The target is a thioredoxin from Bacteroidaceae, and the binder is a 67-residue minibinder.

Target sequence: MKKTITCILLTAGLTGYLSAQTPVQDKSDKNSGKVIRMDKQMFLDNIFDYTSGSTNWKYKGEKPAVIDFYATWCGPCRMVAPLLKSLAKEYKDRIAFYKVDTDKQKELSAVMGIQSLPTIIFIPKTGQPQIIIGAANKATFRKAIEEVLLKE

Starting design of the binder: MSYRIMPLPLNLSEEIAKKLEKYLKERKIYYTMKRLEKKDGTRYIVSVHAKDEEQREEIKNYVKKLQ

In silico complex, binder last:
């Protein structure tokens, strides 16, 4: 009987799933509860590979995402950043939060059609992403998360 | 509160991108273009700011006809 199951080898995933989030599952999980700095390659790998020749949006992620396009000199961007940081903690494990410095990621910003700052993109698992341009309060962003990302 | 739809990024050959650019200019539809260098030729990402889903679909259909 070959029931020597690899799950014993997977040690951390006792109760069936990988409950193993990442191996460093506590506060050090880069995507858990934090707003992660994103460059072009991370975008291509985790969000959408715009170099692939597709003419349709095809989101690659397992969770809905929020992406903050900003610049360090942008006053309204600095007002929004702490609100999204707070929301990242509130939606820990349910929504991935990213930020993109448009001065460092000019190609990505151009491809995504960023015209003014901040631009916050709300990416559902299925369906078309939607955006909010400019500063808004935390309740406005929470409502966008609930209506665009979590309403299914 | 009002959300906007995300611009439509289209990865196109140079020939098709230039035709789309003309189409968009004639209709005063805002867009950006970003050239991507590739081993087998130049590609363009044309990011189209359609005002609604109907216009987005019209643009996608036009591009489809060019192919």
């Amino acid at each position: 009987m070959k029931k020597t199951i690899t799950c014993i080898l997977l040690t951390a995933g006792l109760t069936g799933y990988l409950s193993a989030q990442t191996p460093v599952q506590d506060k050090s999980d880069k995507n858990s509860g934090k707003v992660i700095r994103m460059d072009k390659q991370m975008f291509l790998d985790n969000i959408f590979d715009y170099t692939s020749g597709s003419t349709n949006w095809k989101y690659k992620g397992e969770k809905p995402a929020v992406i903050d396009f900003y610049a360090t000199w942008c006053g309204p961007c600095r007002m929004v950043a702490p609100l999204l940081k707070s929301l990242a903690k509130e939606y820990k494990d349910r929504i991935a939060f990213y930020k993109v410095d448009t001065d460092k990621q000019k190609e990505l910003s151009a491809v995504m059609g960023i015209q003014s700052l901040p631009t916050i993109i709300f990416i559902p698992k299925t369906g078309q992403p939607q955006i909010i341009i400019g500063a808004a309060n935390k309740a406005t962003f929470r409502k966008a998360i609930e209506e665009v990302l979590l309403k299914e | 509160m009002s959300y906007r739809i995300m611009p439509l990024p289209l990865n196109l050959s140079e020939e098709i991108a230039k035709k789309l650019e003309k189409y968009l200019k004639e209709r005063k539809i805002y867009y950006t273009m970003k050239r991507l260098e590739k081993k087998d030729g130049t590609r363009y990402i044309v990011s189209v700011h359609a005002k609604d889903e109907e216009q987005r679909e019209e643009i996608k259909n036009y591009v489809k006809k060019l192919q």

Every structure and every effect described here is computed by a structure prediction model, not measured, and real binding may differ.

Would you please tell me where the N11→Q mutant stands relative to the starting design in predicted binding to the target? Behind it, by a plain margin. Binder residue N11 sits in the first strand, where its side chain hydrogen-bonds to the backbone of the target's Y50 and T51 and rests against G53. With Q11 the model can't settle on a position for the side chain, so none of those contacts can be relied on. Glutamine carries the same amide as asparagine on a longer chain, so the extra length is probably what this spot tolerates poorly. The starting design remains the working design, with N11 in place.

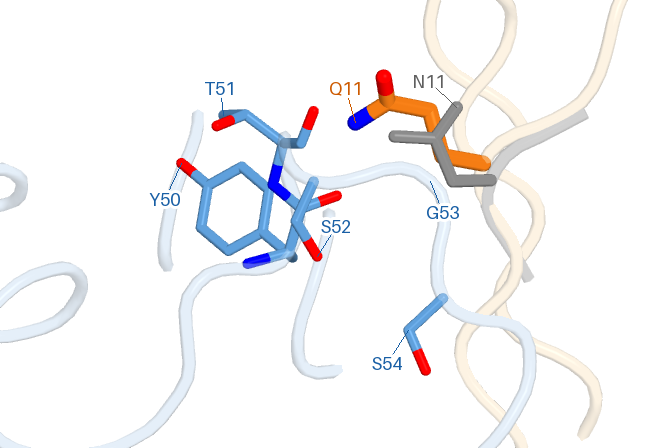
Close-up of N11→Q laid onto the earlier design's pose, with the old side chain gray, the new one orange and the target's Y50, T51, S52, G53 and S54 blue. The close-ups each come from a single predicted structure, whose polar contacts are dashed; a bond that most other predictions lack is treated as absent in the text.

What does K60→T do to the predicted binding strength of this binder? Almost nothing: the mutant is expected to bind about as well as the working design. K60 lies in the binder's second helix and hydrogen-bonds to the target's N56. T60, which is shorter and uncharged, makes no lasting contact with the target. Since losing the bond costs so little, it probably contributes little to the predicted binding. The replacement isn't carried forward, and K60 stays.

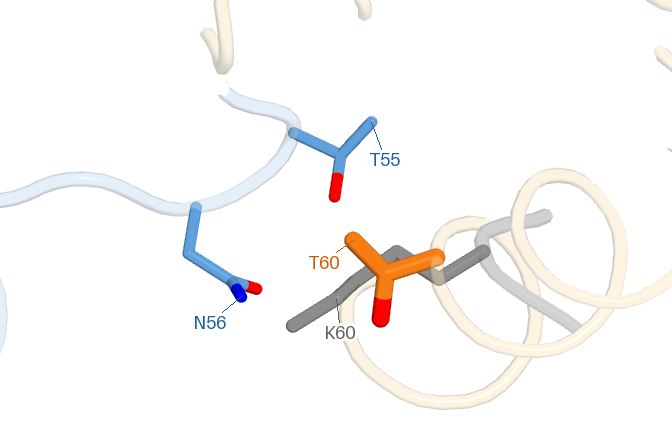
Close-up of K60→T, showing the target's T55 and N56.

Is the I45→V mutant predicted to bind worse than the working design? No, it is predicted to bind better. I45, in the binder's third strand, packs against the target's Y50 and V111. V45 is smaller and keeps only the V111 contact. Elsewhere, the side chain of the binder's Y3 picks up a hydrogen bond to the backbone of the target's A144. The contacts don't clearly account for the gain; at most, they suggest that a smaller nonpolar side chain is enough beside V111. V45 joins the working design.

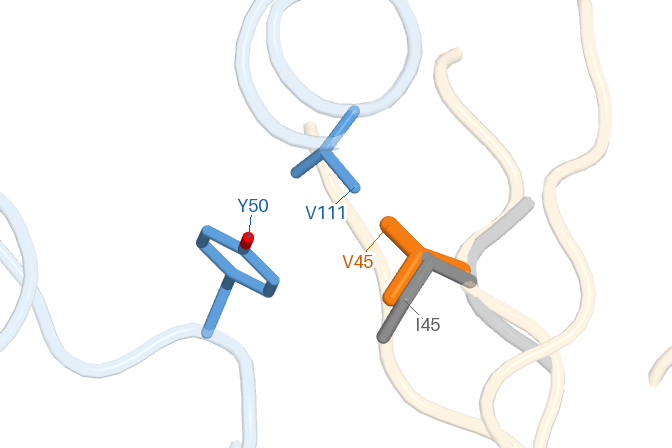
Close-up of I45→V, showing the target's Y50 and V111.

Where does the I5→L + L36→F + R56→D mutant stand relative to the working design in predicted binding? It falls behind, plainly though not drastically. In the loop near the binder's start, I5 only grazes the target's P129, Q130 and I131, whereas L5 packs on Q128 and its backbone hydrogen-bonds to Q130. In the second strand, F36 keeps L36's contacts with Y50 and E107 and adds V111. In the second helix, R56 both hydrogen-bonds to and packs on Q128, while D56 hardly meets it. Contacts made by the binder's M1, Y3 and P7 also disappear. The lost R56 bond may contribute, but with three replacements made together, none can be singled out. All three are dropped.

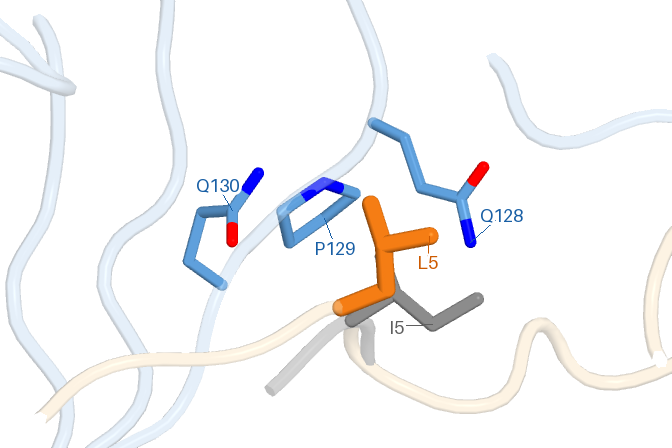
Close-up of I5→L from the triple mutant, showing the target's Q128, P129 and Q130.

What is the impact of R4→K on the binder's predicted strength? Binding is expected to be about the same. R4 sits in the loop near the binder's start. Its backbone pairs with that of the target's I131, and its side chain lies along I131 and I133. K4 does all of this too, probably because lysine is also long and positively charged. The mutant loses the Y3 bond to A144 at no visible cost, which hints that this bond matters little. R4 stays in the working design.

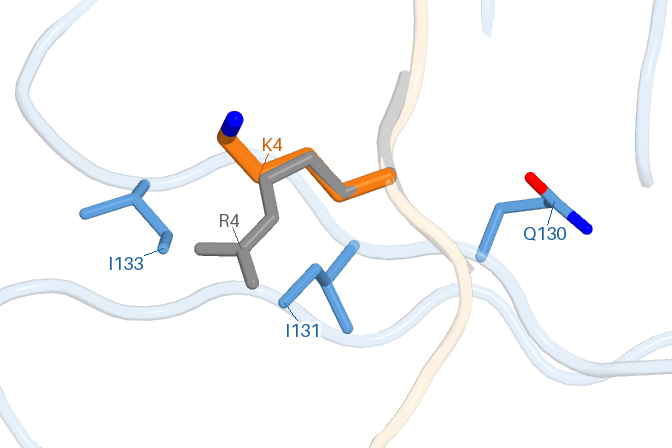
Close-up of R4→K, showing the target's Q130, I131 and I133.

Is the S47→P mutant expected to bind worse than the working design? Yes, plainly worse. S47 is in the binder's third strand, and its side chain hydrogen-bonds to the backbone of the target's V111. P47 packs on V111 and G113 instead, but proline's side chain has no polar group with which to replace that bond. The added packing apparently doesn't make up for it. Contacts from the binder's Y3, P7 and K34 vanish as well, so the bond may not be the whole story. The working design keeps S47.

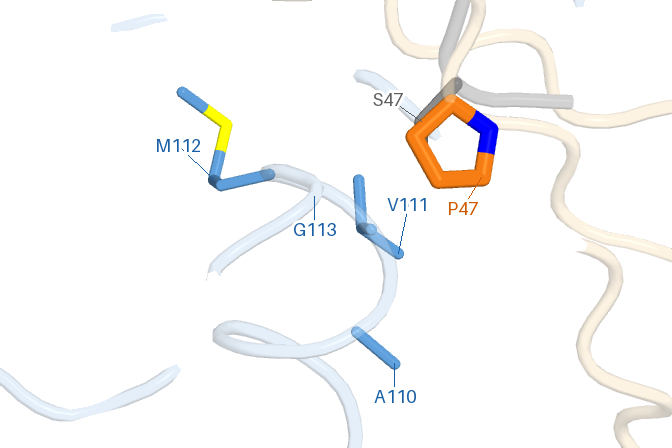
Close-up of S47→P, showing the target's A110, V111, M112 and G113.

Would you please say where N11→H stands against the working design in predicted binding? Far behind. In the working design, N11's side chain hydrogen-bonds to the backbone of the target's Y50 and packs on G53. H11 does little more than brush Y50. The binder gains a backbone hydrogen bond from I5 to Q130 and a contact between P9 and V111, but these don't rescue it. Histidine is polar too, yet its ring is bulkier than asparagine's small amide, and that size is a likely reason for the poor fit. N11 is retained.

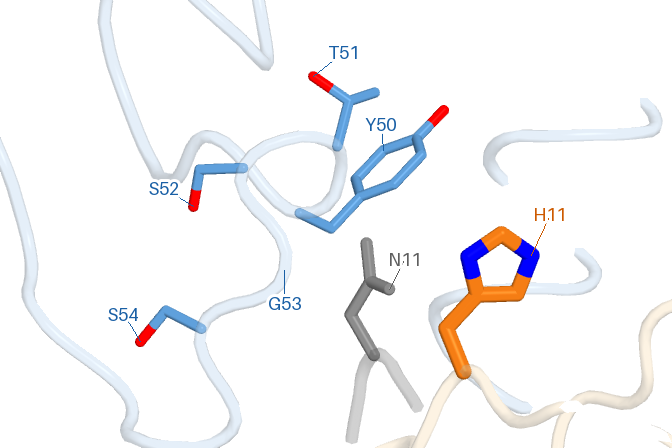
Close-up of N11→H, showing the target's Y50, T51, S52, G53 and S54.

How does V63→D affect the predicted binding strength? It lowers it by a large amount. V63, in the binder's second helix, has only a light touch on the target's T55, and D63 has no position the model is sure of. So slight a contact can't by itself explain so large a drop. The change in character is the likelier cause, since a nonpolar side chain gives way to a negatively charged one. V63 stays.

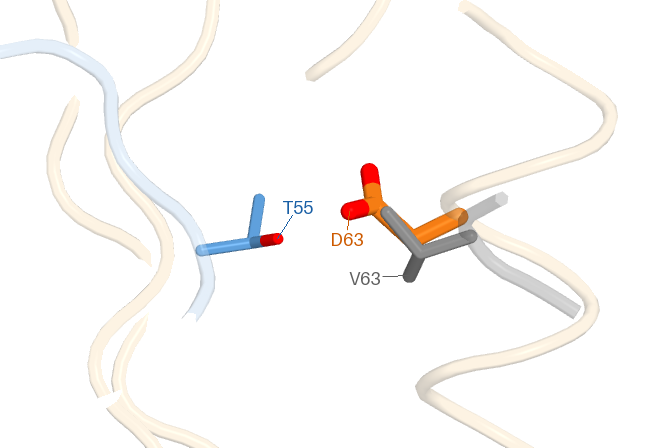
Close-up of V63→D, showing the target's T55.

Is the R4→V mutant predicted to be a weaker binder than the working design? Yes, far weaker. V4 keeps the backbone pairing with the target's I131 but loses the side-chain packing on I131 and I133. Valine is short and uncharged, whereas the lysine tried here earlier is long and positive and holds its ground. That contrast suggests the site needs reach, positive charge or both. The binder's M6 also loses I121, and its P7 loses G113. R4 remains.

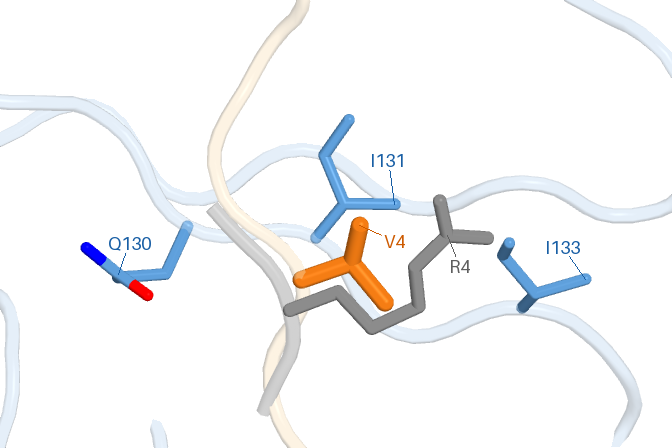
Close-up of R4→V, showing the target's Q130, I131 and I133.

Where would you place the R4→K + L36→I + K60→S mutant relative to the working design in predicted binding? Far behind it. K4 keeps the backbone pairing and the packing on the target's I131 but loses I133. I36 still packs on Y50 but no longer on E107, and S60 hardly reaches N56. Alone, R4→K is predicted to be neutral, and so is swapping K60 for threonine, a close relative of serine. Suspicion therefore falls on L36→I, but it is never tested alone, and the three may also act together. None of them is kept.

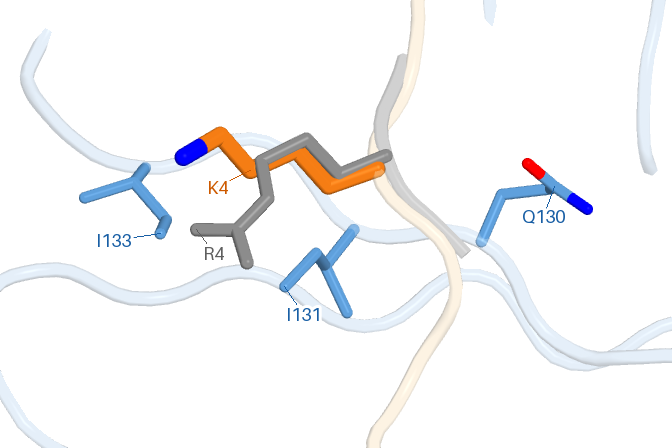
Close-up of R4→K from the triple mutant, showing the target's Q130, I131 and I133.

What does K38→Q do to the binder's predicted strength? It raises it by a large amount. K38 lies in a loop after the binder's second strand and scarcely meets the target's T51. Q38 packs on T51, and its side chain hydrogen-bonds to the T51 backbone. An uncharged, polar side chain seems better suited to this spot than a charged one. The binder's H49 gives up its hydrogen bond to Q115, evidently an affordable loss. Q38 is carried forward alongside V45.

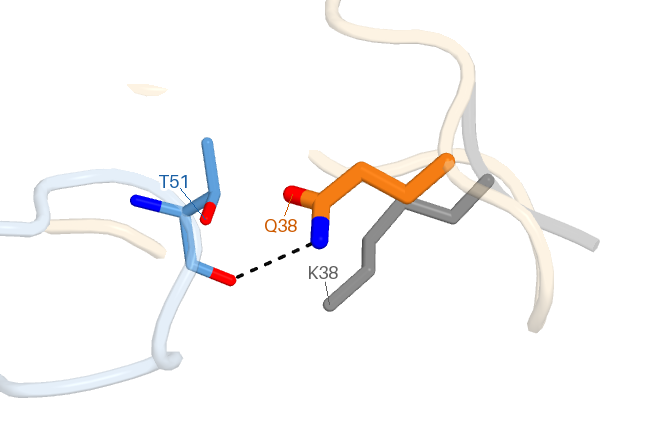
Close-up of K38→Q, showing the target's T51.

Is L8→P predicted to bind less well than the working design? Yes, much less well. L8 is in the binder's first strand and has no steady contact with the target, while P8 just grazes W57. The direct contacts therefore explain nothing. Proline is more rigid than leucine, so it may disturb the strand, though that is only an inference. Farther away, K34 loses E107, R56 loses its bond to Q128 and K60 loses its bond to N56. L8 stays.

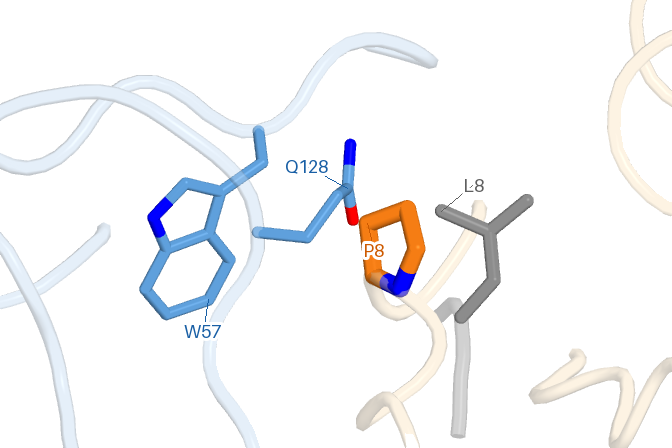
Close-up of L8→P, showing the target's W57 and Q128.

How does the S2→P mutant compare with the working design in predicted binding? It comes out ahead. S2, in the loop at the binder's start, only skims the target's I131, whereas P2 packs on T140. Trading a small polar side chain for a nonpolar one probably suits this surface contact. The binder's R56 stops packing on Q128 but keeps its hydrogen bond there. P2 joins V45 and Q38 in the working design.

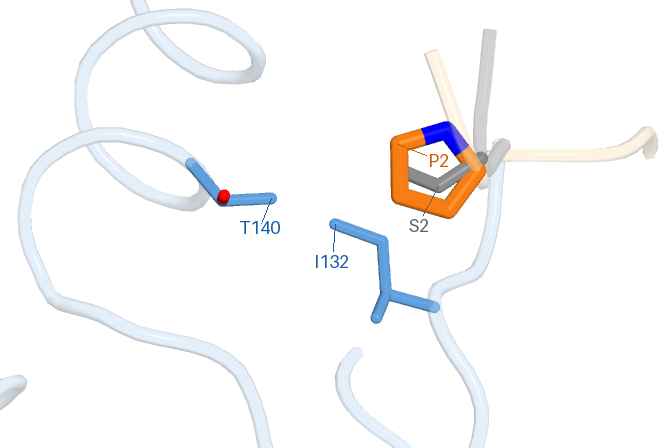
Close-up of S2→P, showing the target's I132 and T140.

What is the effect of R4→K + L8→P + R56→I on predicted binding strength? A large loss. K4 matches R4's contacts with the target's I131. P8 packs on F48 and W57, and I56 packs on Q128 in place of R56's hydrogen bond. Several contacts appear elsewhere, but M6 loses W57 and P129, and K34 loses E107. R4→K alone is predicted to be neutral and L8→P alone far worse, so the proline is the leading suspect. The share due to R56→I can't be separated. The working design is unchanged.

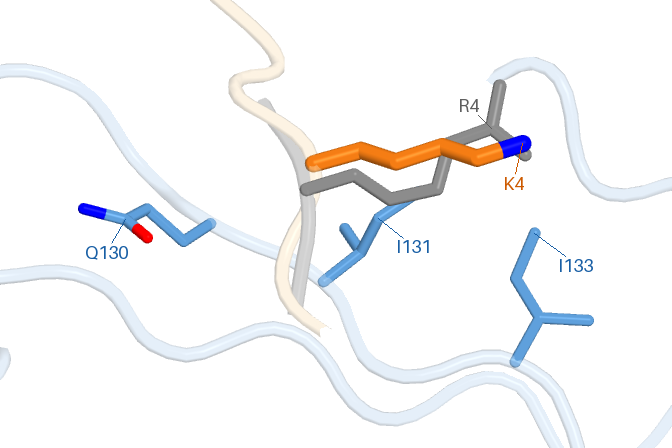
Close-up of R4→K from the triple mutant, showing the target's Q130, I131 and I133.

Is the Q38→D mutant expected to bind worse than the working design? Yes, by a plain margin. Q38's side chain bonds to the backbone of the target's T51 and packs against it, while D38 makes no steady contact at all. Aspartate is shorter than glutamine and negatively charged, and either difference could be responsible. Q38 is kept.

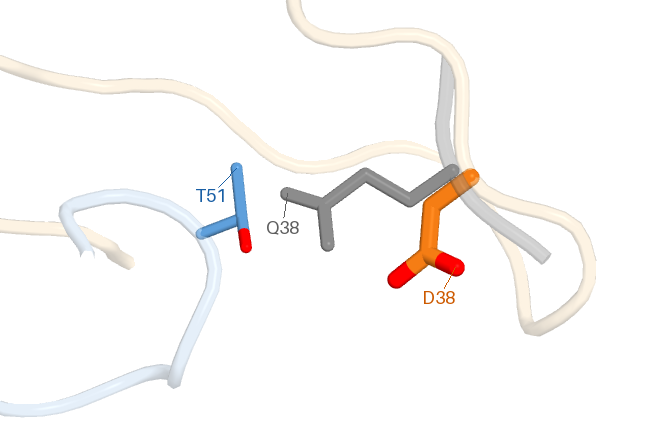
Close-up of Q38→D, showing the target's T51.

Where does the I5→P + M33→S + R56→I mutant stand relative to the working design in predicted binding? Ahead of it. P5 gives up I5's backbone hydrogen bond to the target's Q130 and packs on Q128. I56 likewise exchanges R56's hydrogen bond to Q128 for packing on the same residue. Position 33, in the second strand, has no steady contact before or after. The binder's P7 now also packs on I131, and N11 adds a backbone-to-backbone hydrogen bond with S54, while K60 loses N56. More nonpolar contact around Q128 may help, but the gain belongs to the trio, not to any one member. All three are carried forward.

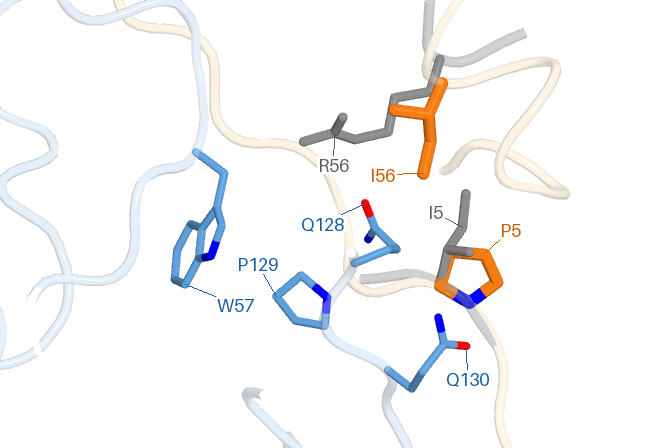
Close-up of I5→P and R56→I, showing the target's W57, Q128, P129 and Q130.

This last mutant is the best design overall, and it is predicted to bind far better than the starting design. It differs from the start by S2→P, I5→P, M33→S, K38→Q, I45→V and R56→I.

Final design of the binder: MPYRPMPLPLNLSEEIAKKLEKYLKERKIYYTSKRLEQKDGTRYVVSVHAKDEEQIEEIKNYVKKLQ

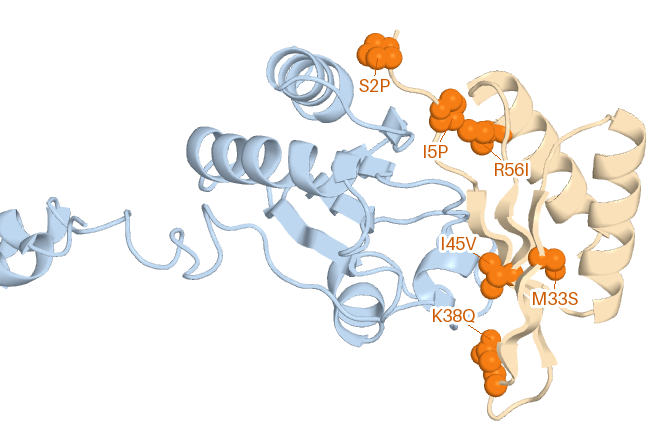
The whole final complex, with the target pale blue, the binder pale orange and the side chains that differ from the start shown as orange spheres.

What, then, does this target want from a binder? The predictions favor a compact amide at position 11, facing the target's Y50 and G53, since both glutamine and histidine fall behind asparagine there. At position 38, beside T51, they favor glutamine over either charged residue tried, lysine or aspartate. Position 47 does best with serine, which can bond to the V111 backbone as proline's side chain cannot. Position 4 calls for a long, positive side chain along I131: arginine and lysine come out level when swapped alone, and valine fails badly.

Small nonpolar side chains are favored at position 45, against V111, and at position 2, against T140. The predictions advise against a negative charge at position 63 and against proline at position 8, even though neither site touches the target much. Proline itself isn't the problem everywhere, since it is favored at position 2 and belongs to the winning trio at position 5.

Some lessons stay open. Leucine at position 36 looks worth keeping, but its replacements appear only in losing combinations. Isoleucine at position 56 appears in one losing trio and one winning trio, so its own value is unknown. The hydrogen bond from K60 to N56 seems dispensable. Y3, which meets Q130, A144, E147 and V148, and M6, which sits among W57, M112, I121, P129 and I131, make many of the final contacts, but neither is ever replaced, so their importance is inferred from the modelled contacts alone.